Target, 16S rRNA aminocarboxypropyltransferase from Candidatus Bathyarchaeota archaeon: MKLYIWHLKQCDPSKCTGLKLGRKGFASLIYSRHQIPKGSILLNPLALEVLSPIDRFQAEKGGLLVLDCSWERVEESFHVKIPALNRCLPYLVAANPTNYGKPTKLSSAEAMAAALYILGFYDAARRILSIFKWGPTFLDLNREALDSYSRAQSSVQVLEAQRLFMPERNNRYSESET

Starting antibody Fv, numbered sequentially along each chain: VH: EVQLVESGGGLVQPKGSLKLSCAASGFTFDVLYMNWVRQAPGKGLEWVARIESYGRGYVTYYADSVKDRFTISRDDSQSMLYLQMNNLKTEDTAMYYCVRTFRPYWGQGTSVTVSS VL: DIQMTQSPASLSASVGETVTITCRASGNVRNLLAWFQQKQGKSPQLLVYNANMLKDGVPSRFSGSGSGTQYSLKINSLQPEDFGSYYCQHYYNTPLTFGGGTKLEIK

Structure prediction before any mutation:
């Protein structure tokens, strides 16, 4: 399956996990929206449809595309209509050092690995995470969630599955004194 | 509302057998790993066995103290977890808990006493 | 196998005090660590999971911290209902192991 990182040059290059994936040969870097493969699946947090295993055929045919920028810039990046099938990820918890334990604050590498895992490409997900010290922890933290999502037979079933893994009302973090 | 209700405990003689059951409700049982944990009277907690989900092929794990004597199993269609305990010893005397490890949730426990 | 070393084994404290309980793992458990409270005659109840995530309904005076092999549970402003036994557990790999427990008593 073809993997793409859409690099917007809007993040710190030393922290861009998508750039590292490209430099290590795991994914192809693209820099503008005219380079987006038609019929690819774009991981878009603003998408109305959640990624599910039924997207596997389309992902194999058109490729998987992840945006490589900071999460603070996501809304700006997705205002423009993009010629791809848009999917969001279900509830998952970040393992990267910047956002450890935070829901939905995934790095580009975490997002790509989660998508690969949900689509049934377990070894590919492990390989791309292996180049990060924290990478294996992402799969450990989300083990039961990712297994549940990858067994779903529709986007509706993924949404049903994620309810177990989402916090009830409040997701409170422990605080420390300054 | 999550519930785990254990049953099947009781008094049994050494070398006897018991089968513990755990009825689960209020969550999607078949996607989660399930465990048995025990606590001997006045002692700490000891993990006994684990069974993984259907998606992981129902792989099982056992503490060394119970290996080859205990068998963990599950019936996802009925949301049931089981522990078959054979060749019981006095040191197996404990409260046995059904435990979900994802945001761990514990049942109320069922008491097992192995005594002649 | 990863062993959990919990300290102290027992602790006496007054209402209003702040206490800290620690667990050291013999290997990296990648923050897959939980803290439980057990009242006498009751099953253990979850306080904190994934090292620092407070379970819904648990008072904010409880907090977890740590990473790698070193983890702590802090209880600020102890209340009468906080007395009982406390356990850490890792769930990184099998065997799943517990700390030896900490009995927290009022004095």
């Amino acid at each position: 399956m073809k993997l793409y990182i859409w690099h917007l040059k809007q993040c710190d290059p030393s922290k861009c996990t998508g750039l590292k994936l490209g430099r290590k040969g795991f994914a192809s870097l693209i820099y503008s929206r005219h380079q987006i493969p038609k019929g690819s699946i774009l991981l878009n947090p603003l998408a109305l449809e959640v990624l599910s295993p039924i997207d596997r055929f389309q992902a194999e045919k058109g490729g998987l595309l992840v945006l490589d920028c900071s999460w603070e810039r996501v809304e700006e990046s997705f205002h423009v209509k993009i010629p791809a099938l848009n999917r969001c990820l279900p509830y998952l918890v970040a393992a990267n050092p910047t956002n450890y334990g935070k829901p939905t604050k995934l790095s580009s590498a975490e997002a790509m690995a989660a998508a690969l895992y949900i689509l049934g490409f377990y070894d590919a997900a492990r390989r791309i995470l292996s180049i990060f010290k924290w990478g294996p922890t992402f799969l450990d933290l989300n083990r039961e969630a990712l297994d549940s999502y990858s067994r779903a037979q529709s986007s509706v079933q993924v949404l049903e599955a994620q309810r177990l893994f989402m916090p009830e009302r409040n997701n409170r973090y422990s605080e420390s004194e300054t | 509302e999550v519930q785990l209700v254990e049953s099947g405990g009781g008094l049994v003689q050494p070398k006897g057998s018991l089968k513990l059951s755990c009825a689960a409700s209020g969550f999607t049982f078949d996607v989660l790993y399930m465990n048995w944990v025990r606590q001997a009277p006045g002692k700490g907690l000891e993990w006994v066995a684990r069974i993984e989900s259907y998606g992981r092929g129902y792989v099982t794990y056992y503490a060394d103290s119970v290996k080859d004597r205990f068998t963990i199993s599950r019936d996802d269609s009925q949301s049931m977890l089981y522990l078959q305990m054979n060749n019981l010893k006095t040191e197996d005397t404990a409260m046995y808990y059904c435990v979900r490890t994802f945001r761990p949730y514990w049942g109320q426990g069922t008491s097992v006493t192995v005594s002649s | 196998d990863i062993q959990m070393t919990q300290s102290p084994a027992s602790l006496s404290a007054s209402v209003g005090e702040t206490v800290t309980i620690t667990c050291r793992a013999s290997g990296n458990v990648r923050n897959l660590l939980a803290w439980f409270q057990q009242k006498q005659g009751k099953s253990p109840q979850l306080l904190v999971y994934n090292a620092n995530m407070l379970k819904d309904g648990v008072p904010s005076r409880f907090s977890g911290s740590g990473s790698g092999t070193q983890y702590s549970l802090k209880i600020n402003s102890l209340q009468p209902e906080d007395f009982g036994s406390y356990y850490c557990q890792h769930y990184y790999n099998t065997p799943l192991t517990f700390g030896g427990g900490t009995k927290l008593e009022i004095k």

All structures and effects on binding here are a computer model's presumably reasonable guesses, not measurements.

## Mutant 1

Problem: Heavy Phe102, in CDR-H3, rests against target Leu164 and Phe165. What does adding a hydroxyl with F102Y do?

Solution: Predicted affinity falls. Tyr102 cannot be placed reliably, but a polar tip probably suits this hydrophobic patch poorly. The starting design remains the running best.

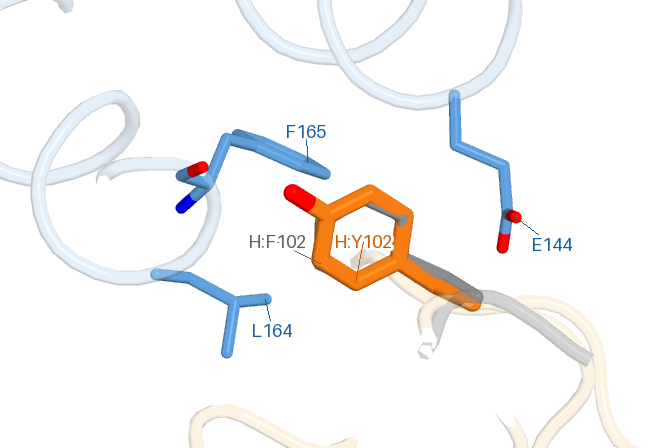
Heavy F102Y beside target Glu144, Leu164 and Phe165, with the old side chain gray, the new one orange and target residues blue. Here and below, any dashes link polar atoms that lie close in one sampled model; some don't hold up in repeat predictions, and the text doesn't count them.

## Mutant 2

Problem: Heavy Leu32, in CDR-H1, lies against target Glu144, Leu164 and Phe165. How does L32V fare?

Solution: The modelled interaction gets weaker, so leucine stays. The mutant's pose is uncertain, though valine may be too short to cover the same surface.

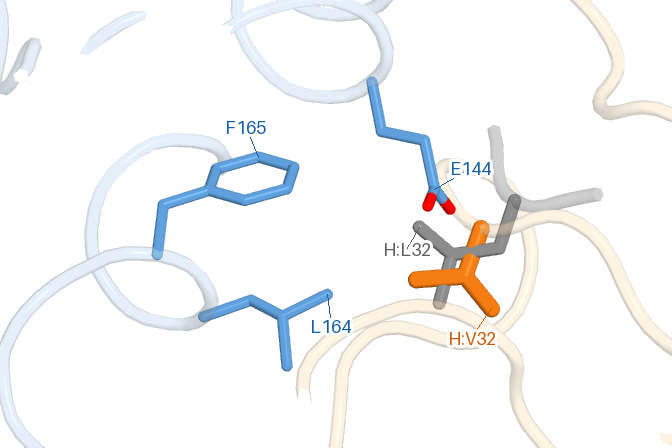
Heavy L32V with target Glu144, Leu164 and Phe165.

## Mutant 3

Problem: Heavy F102R replaces the ring touching target Leu164 and Phe165 with a positively charged side chain. What follows?

Solution: Predicted affinity is far lower, and the change is dropped. No dependable pose emerges. Arginine presumably gives up hydrophobic packing and brings a charge that is costly to bury.

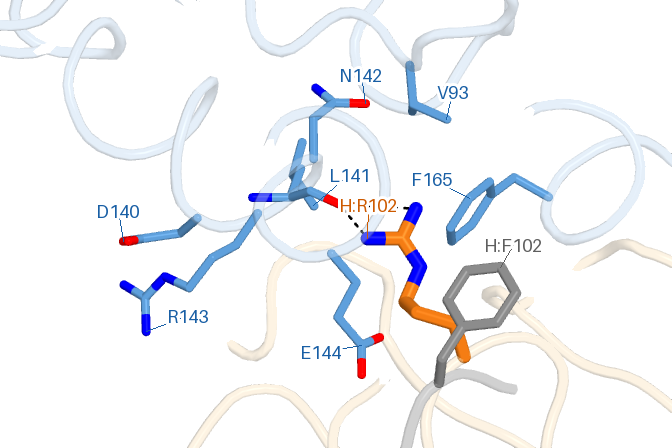
Heavy F102R among target residues including Asp140, Leu141, Glu144 and Phe165.

## Mutant 4

Problem: Light Asn31, in CDR-L1, sits against target Tyr100 and hydrogen-bonds to it. What is the effect of N31R?

Solution: The change is predicted to be harmless, with no clear gain, and is not kept. Arg31 still touches Tyr100 but lacks the hydrogen bond, while the backbone of light Arg30 gains one to that tyrosine. Light Asn50 leaves target Leu141, and the backbone of light Tyr92 loses its bond to target Arg143. These shifts may roughly cancel.

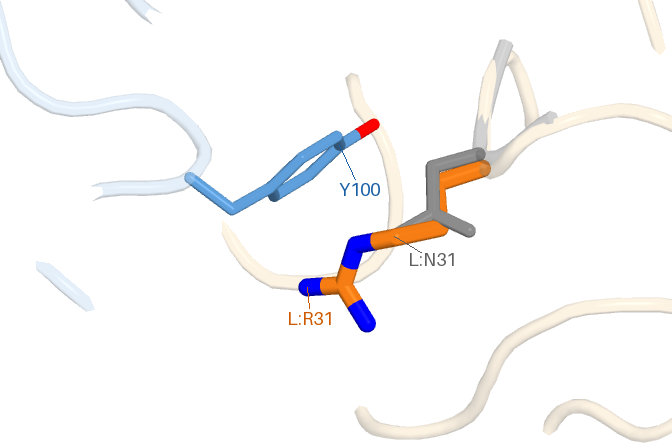
Light N31R next to target Tyr100.

## Mutant 5

Problem: Heavy F102N puts a small amide where phenylalanine meets target Leu164 and Phe165. How does the prediction respond?

Solution: This change is predicted to be harmful and is set aside. Its contacts are unresolved, but asparagine is probably too small and polar to stand in for the ring.

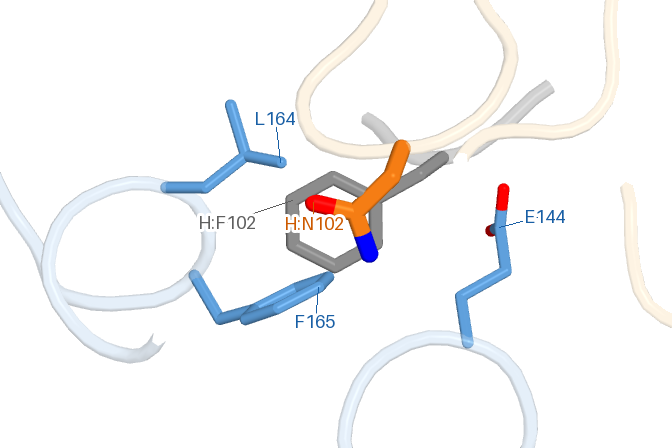
Heavy F102N with target Glu144, Leu164 and Phe165.

## Mutant 6

Problem: Heavy F102H offers target Leu164 and Phe165 an imidazole in place of the phenyl ring. What happens?

Solution: Predicted affinity is lower, the pose is uncertain, and Phe102 stays. Tyrosine, arginine, asparagine and histidine all add polarity, which suggests that this site prefers a wholly nonpolar side chain.

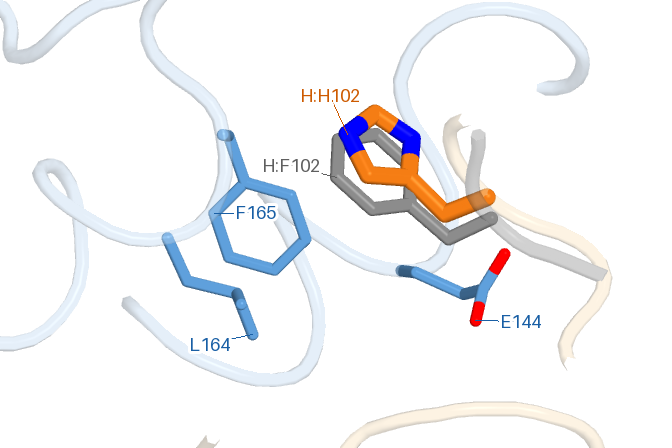
Heavy F102H near target Glu144, Leu164 and Phe165.

## Mutant 7

Problem: Heavy Gly55, in CDR-H2, only grazes target Arg151. What comes of adding a methyl group with G55A?

Solution: Predicted affinity rises, and this mutant becomes the running best. Ala55 nestles against target Asp147 and Arg151, probably filling a small gap along their helix. Heavy Arg50 is no longer near target Arg143, which may ease repulsion, although the backbone of light Tyr92 loses its bond to that same target residue.

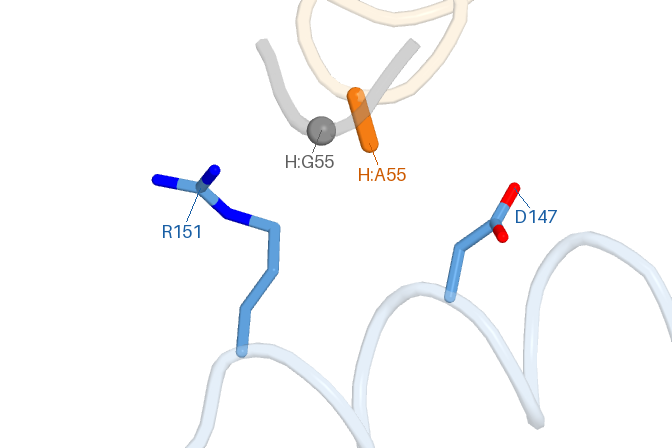
Heavy G55A with target Asp147 and Arg151.

## Mutant 8

Problem: In the running best, heavy Arg103 of CDR-H3 hydrogen-bonds to the backbone of target Leu164, Phe165 and Met166. What does R103Y do?

Solution: The modelled interaction gets much weaker, so arginine is retained. Tyr103 has no trustworthy placement. Arginine can donate hydrogen bonds to several carbonyls exposed at the end of a helix, a role tyrosine is unlikely to match.

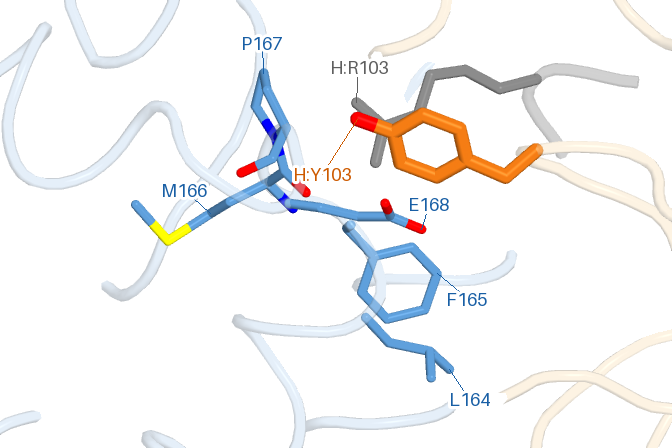
Heavy R103Y beside the target stretch from Leu164 to Glu168.

## Mutant 9

Problem: Heavy Arg103 bonds to the target backbone from Leu164 to Met166, and light Leu32, in CDR-L1, contacts target Asp140 and Leu141. How does heavy R103G/light L32F fare?

Solution: Predicted affinity falls sharply, and neither change is kept. The complex cannot be modelled with confidence. Losing arginine's hydrogen bonds is a plausible cause, but crowding by phenylalanine could contribute, and the effects cannot be separated.

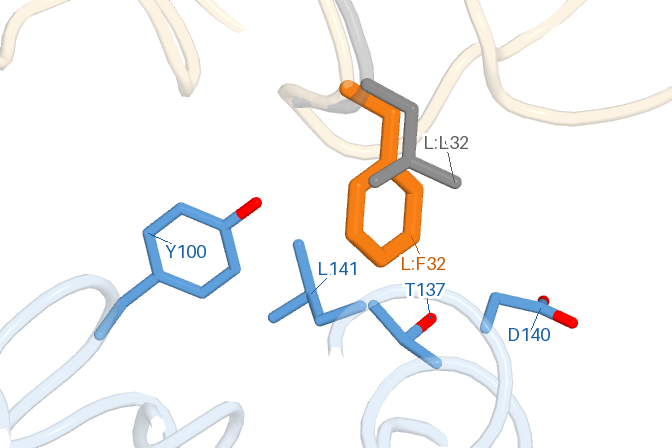
Light L32F, laid onto the earlier design's pose, with target Tyr100, Thr137, Asp140 and Leu141.

## Mutant 10

Problem: Light Tyr91 and Thr94, in CDR-L3, make no consistent contact with the target. What is expected from Y91S/T94V?

Solution: The pair is predicted to be helpful, and both changes join the running best. Neither new residue touches the target steadily. Elsewhere, heavy Arg56 gains a hydrogen bond to target Tyr117, and heavy Arg50 is again close to the like charge of target Arg143. The loops may settle differently, but local contacts do not explain the gain, and neither change can be credited alone.

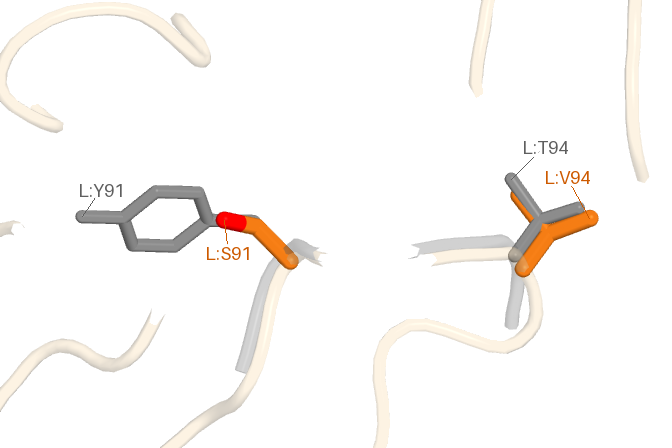
Light Y91S/T94V, with no target residue near enough to be drawn.

## Mutant 11

Problem: Heavy Arg56, in CDR-H2, forms a salt bridge with target Asp147, hydrogen-bonds to target Tyr117 and leans on target Arg143. What does R56Y bring?

Solution: Predicted affinity is much lower, leaving the running best unchanged. The new contacts are uncertain, but neutral tyrosine cannot form the salt bridge, which likely accounts for part of the loss.

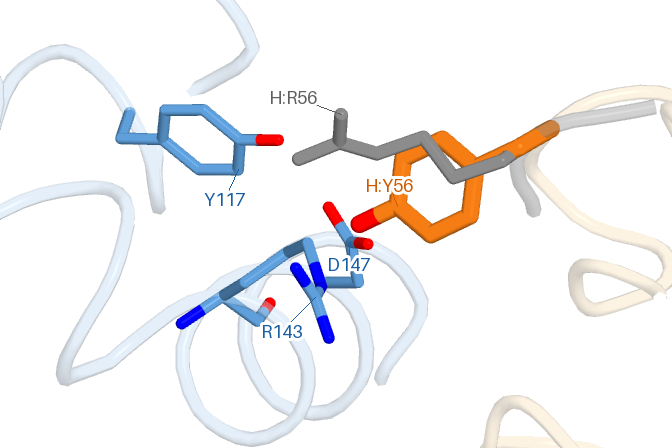
Heavy R56Y, superimposed on the earlier design's pose, with target Tyr117, Arg143 and Asp147.

## Mutant 12

Problem: Heavy Ala55 now rests against target Asp147. What happens when A55Y enlarges it?

Solution: The change is predicted to be very harmful, and alanine stays. Tyr55 contacts target Arg151 instead of Asp147. Since alanine outperforms both glycine and tyrosine, the space seems to fit a methyl group but not a large ring.

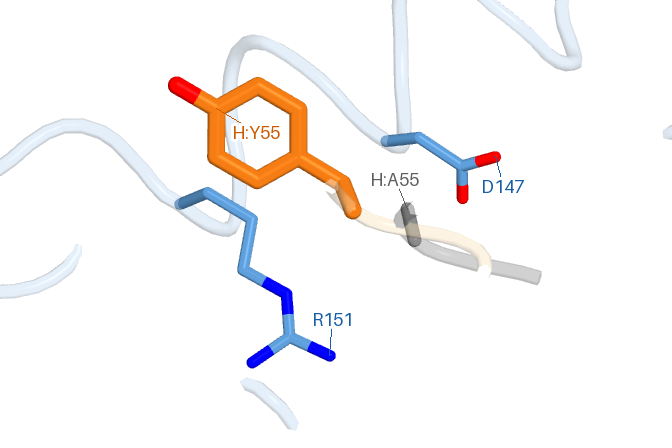
Heavy A55Y near target Asp147 and Arg151.

## Mutant 13

Problem: Heavy Thr101, in CDR-H3, just brushes target Arg143 and Glu144. What follows when T101G removes its side chain?

Solution: The modelled interaction gets stronger, giving a new running best. Gly101 has no stable target contact, but heavy Glu52 gains a salt bridge with target Arg143, and light Asn31 regains its hydrogen bond to target Tyr100. Meanwhile Arg143 loses contact with heavy Tyr33 and lies near the positive charge of heavy Arg56. Extra room or flexibility may let the surrounding residues pair more favorably.

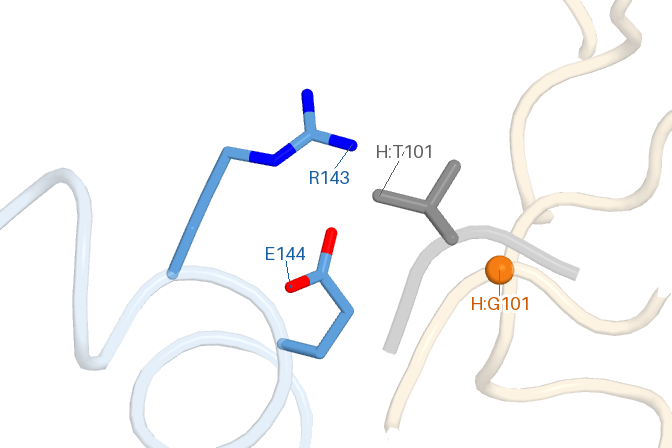
Heavy T101G with target Arg143 and Glu144.

## Mutant 14

Problem: Heavy Arg56 bonds to target Tyr117 and Asp147 but also lies against the positively charged target Arg143. What does reversing its charge with R56E do?

Solution: Predicted affinity falls steeply, so Arg56 remains. The mutant has no reliable pose. Glutamate may repel Asp147, and the loss with tyrosine as well suggests that arginine's bonds outweigh any repulsion from Arg143.

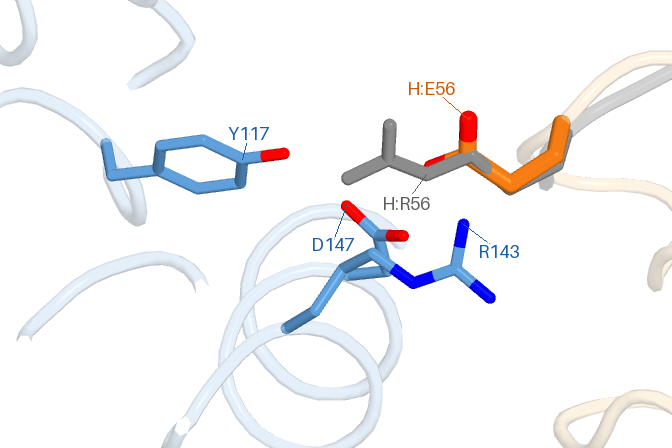
Heavy R56E with target Tyr117, Arg143 and Asp147.

## Mutant 15

Problem: Heavy Tyr33, in CDR-H1, presses against target Glu144, while heavy Arg103 bonds to the backbone of target Phe165 and Met166. How does Y33T/R103Y fare?

Solution: The modelled interaction gets far weaker, and the pair is discarded. The binder shifts position, with Thr33 only skimming target Arg143 and Glu144 and Tyr103 making no lasting contact. R103Y alone is very damaging in mutant 8, so it may suffice here, and the share due to Y33T is unknown.

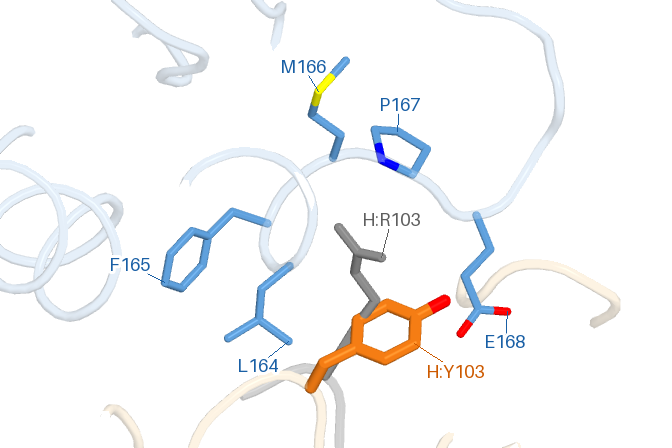
Heavy R103Y with target Leu164, Phe165, Met166, Pro167 and Glu168.

## What the predictions favor

The best design overall carries heavy G55A/T101G and light Y91S/T94V: VH: EVQLVESGGGLVQPKGSLKLSCAASGFTFDVLYMNWVRQAPGKGLEWVARIESYARGYVTYYADSVKDRFTISRDDSQSMLYLQMNNLKTEDTAMYYCVRGFRPYWGQGTSVTVSS VL: DIQMTQSPASLSASVGETVTITCRASGNVRNLLAWFQQKQGKSPQLLVYNANMLKDGVPSRFSGSGSGTQYSLKINSLQPEDFGSYYCQHSYNVPLTFGGGTKLEIK

Its predicted affinity is far higher than the starting design's, and its interface is modelled with confidence.

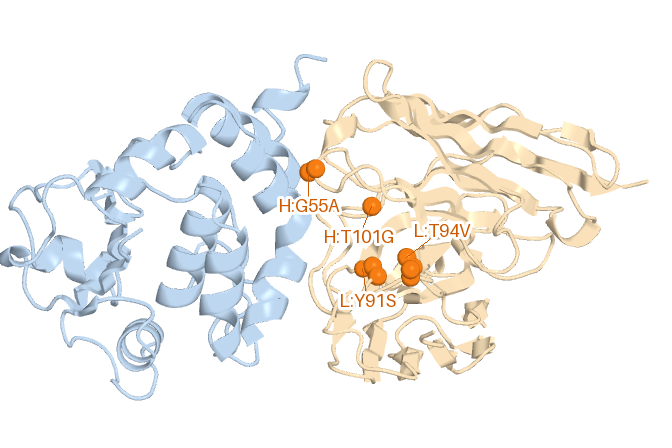
The whole final complex, with the target pale blue, the binder pale orange and side chains that differ from the start as orange spheres.

The predictions favor arginine at heavy 56, pairing with target Asp147 and Tyr117, and at heavy 103, bonding to the target backbone at Phe165 and Met166. The target's Leu164 and Phe165 patch is best served by nonpolar side chains with enough reach, here heavy Leu32 and Phe102. Heavy Ala55 supplies a small side chain against target Asp147, heavy Glu52 an acid for target Arg143, and heavy Tyr33 a ring against target Glu144.

On the light chain, Arg30 pairs with target Asp140, though no mutant tests it, and position 31 tolerates asparagine or arginine beside target Tyr100. Residues without steady contacts matter too, with glycine favored at heavy 101 and light Ser91 and Val94 favored as a pair.

The predictions argue against adding polarity at heavy 102, shortening heavy 32, placing a bulky ring at heavy 55, or replacing the arginines at heavy 56 and 103.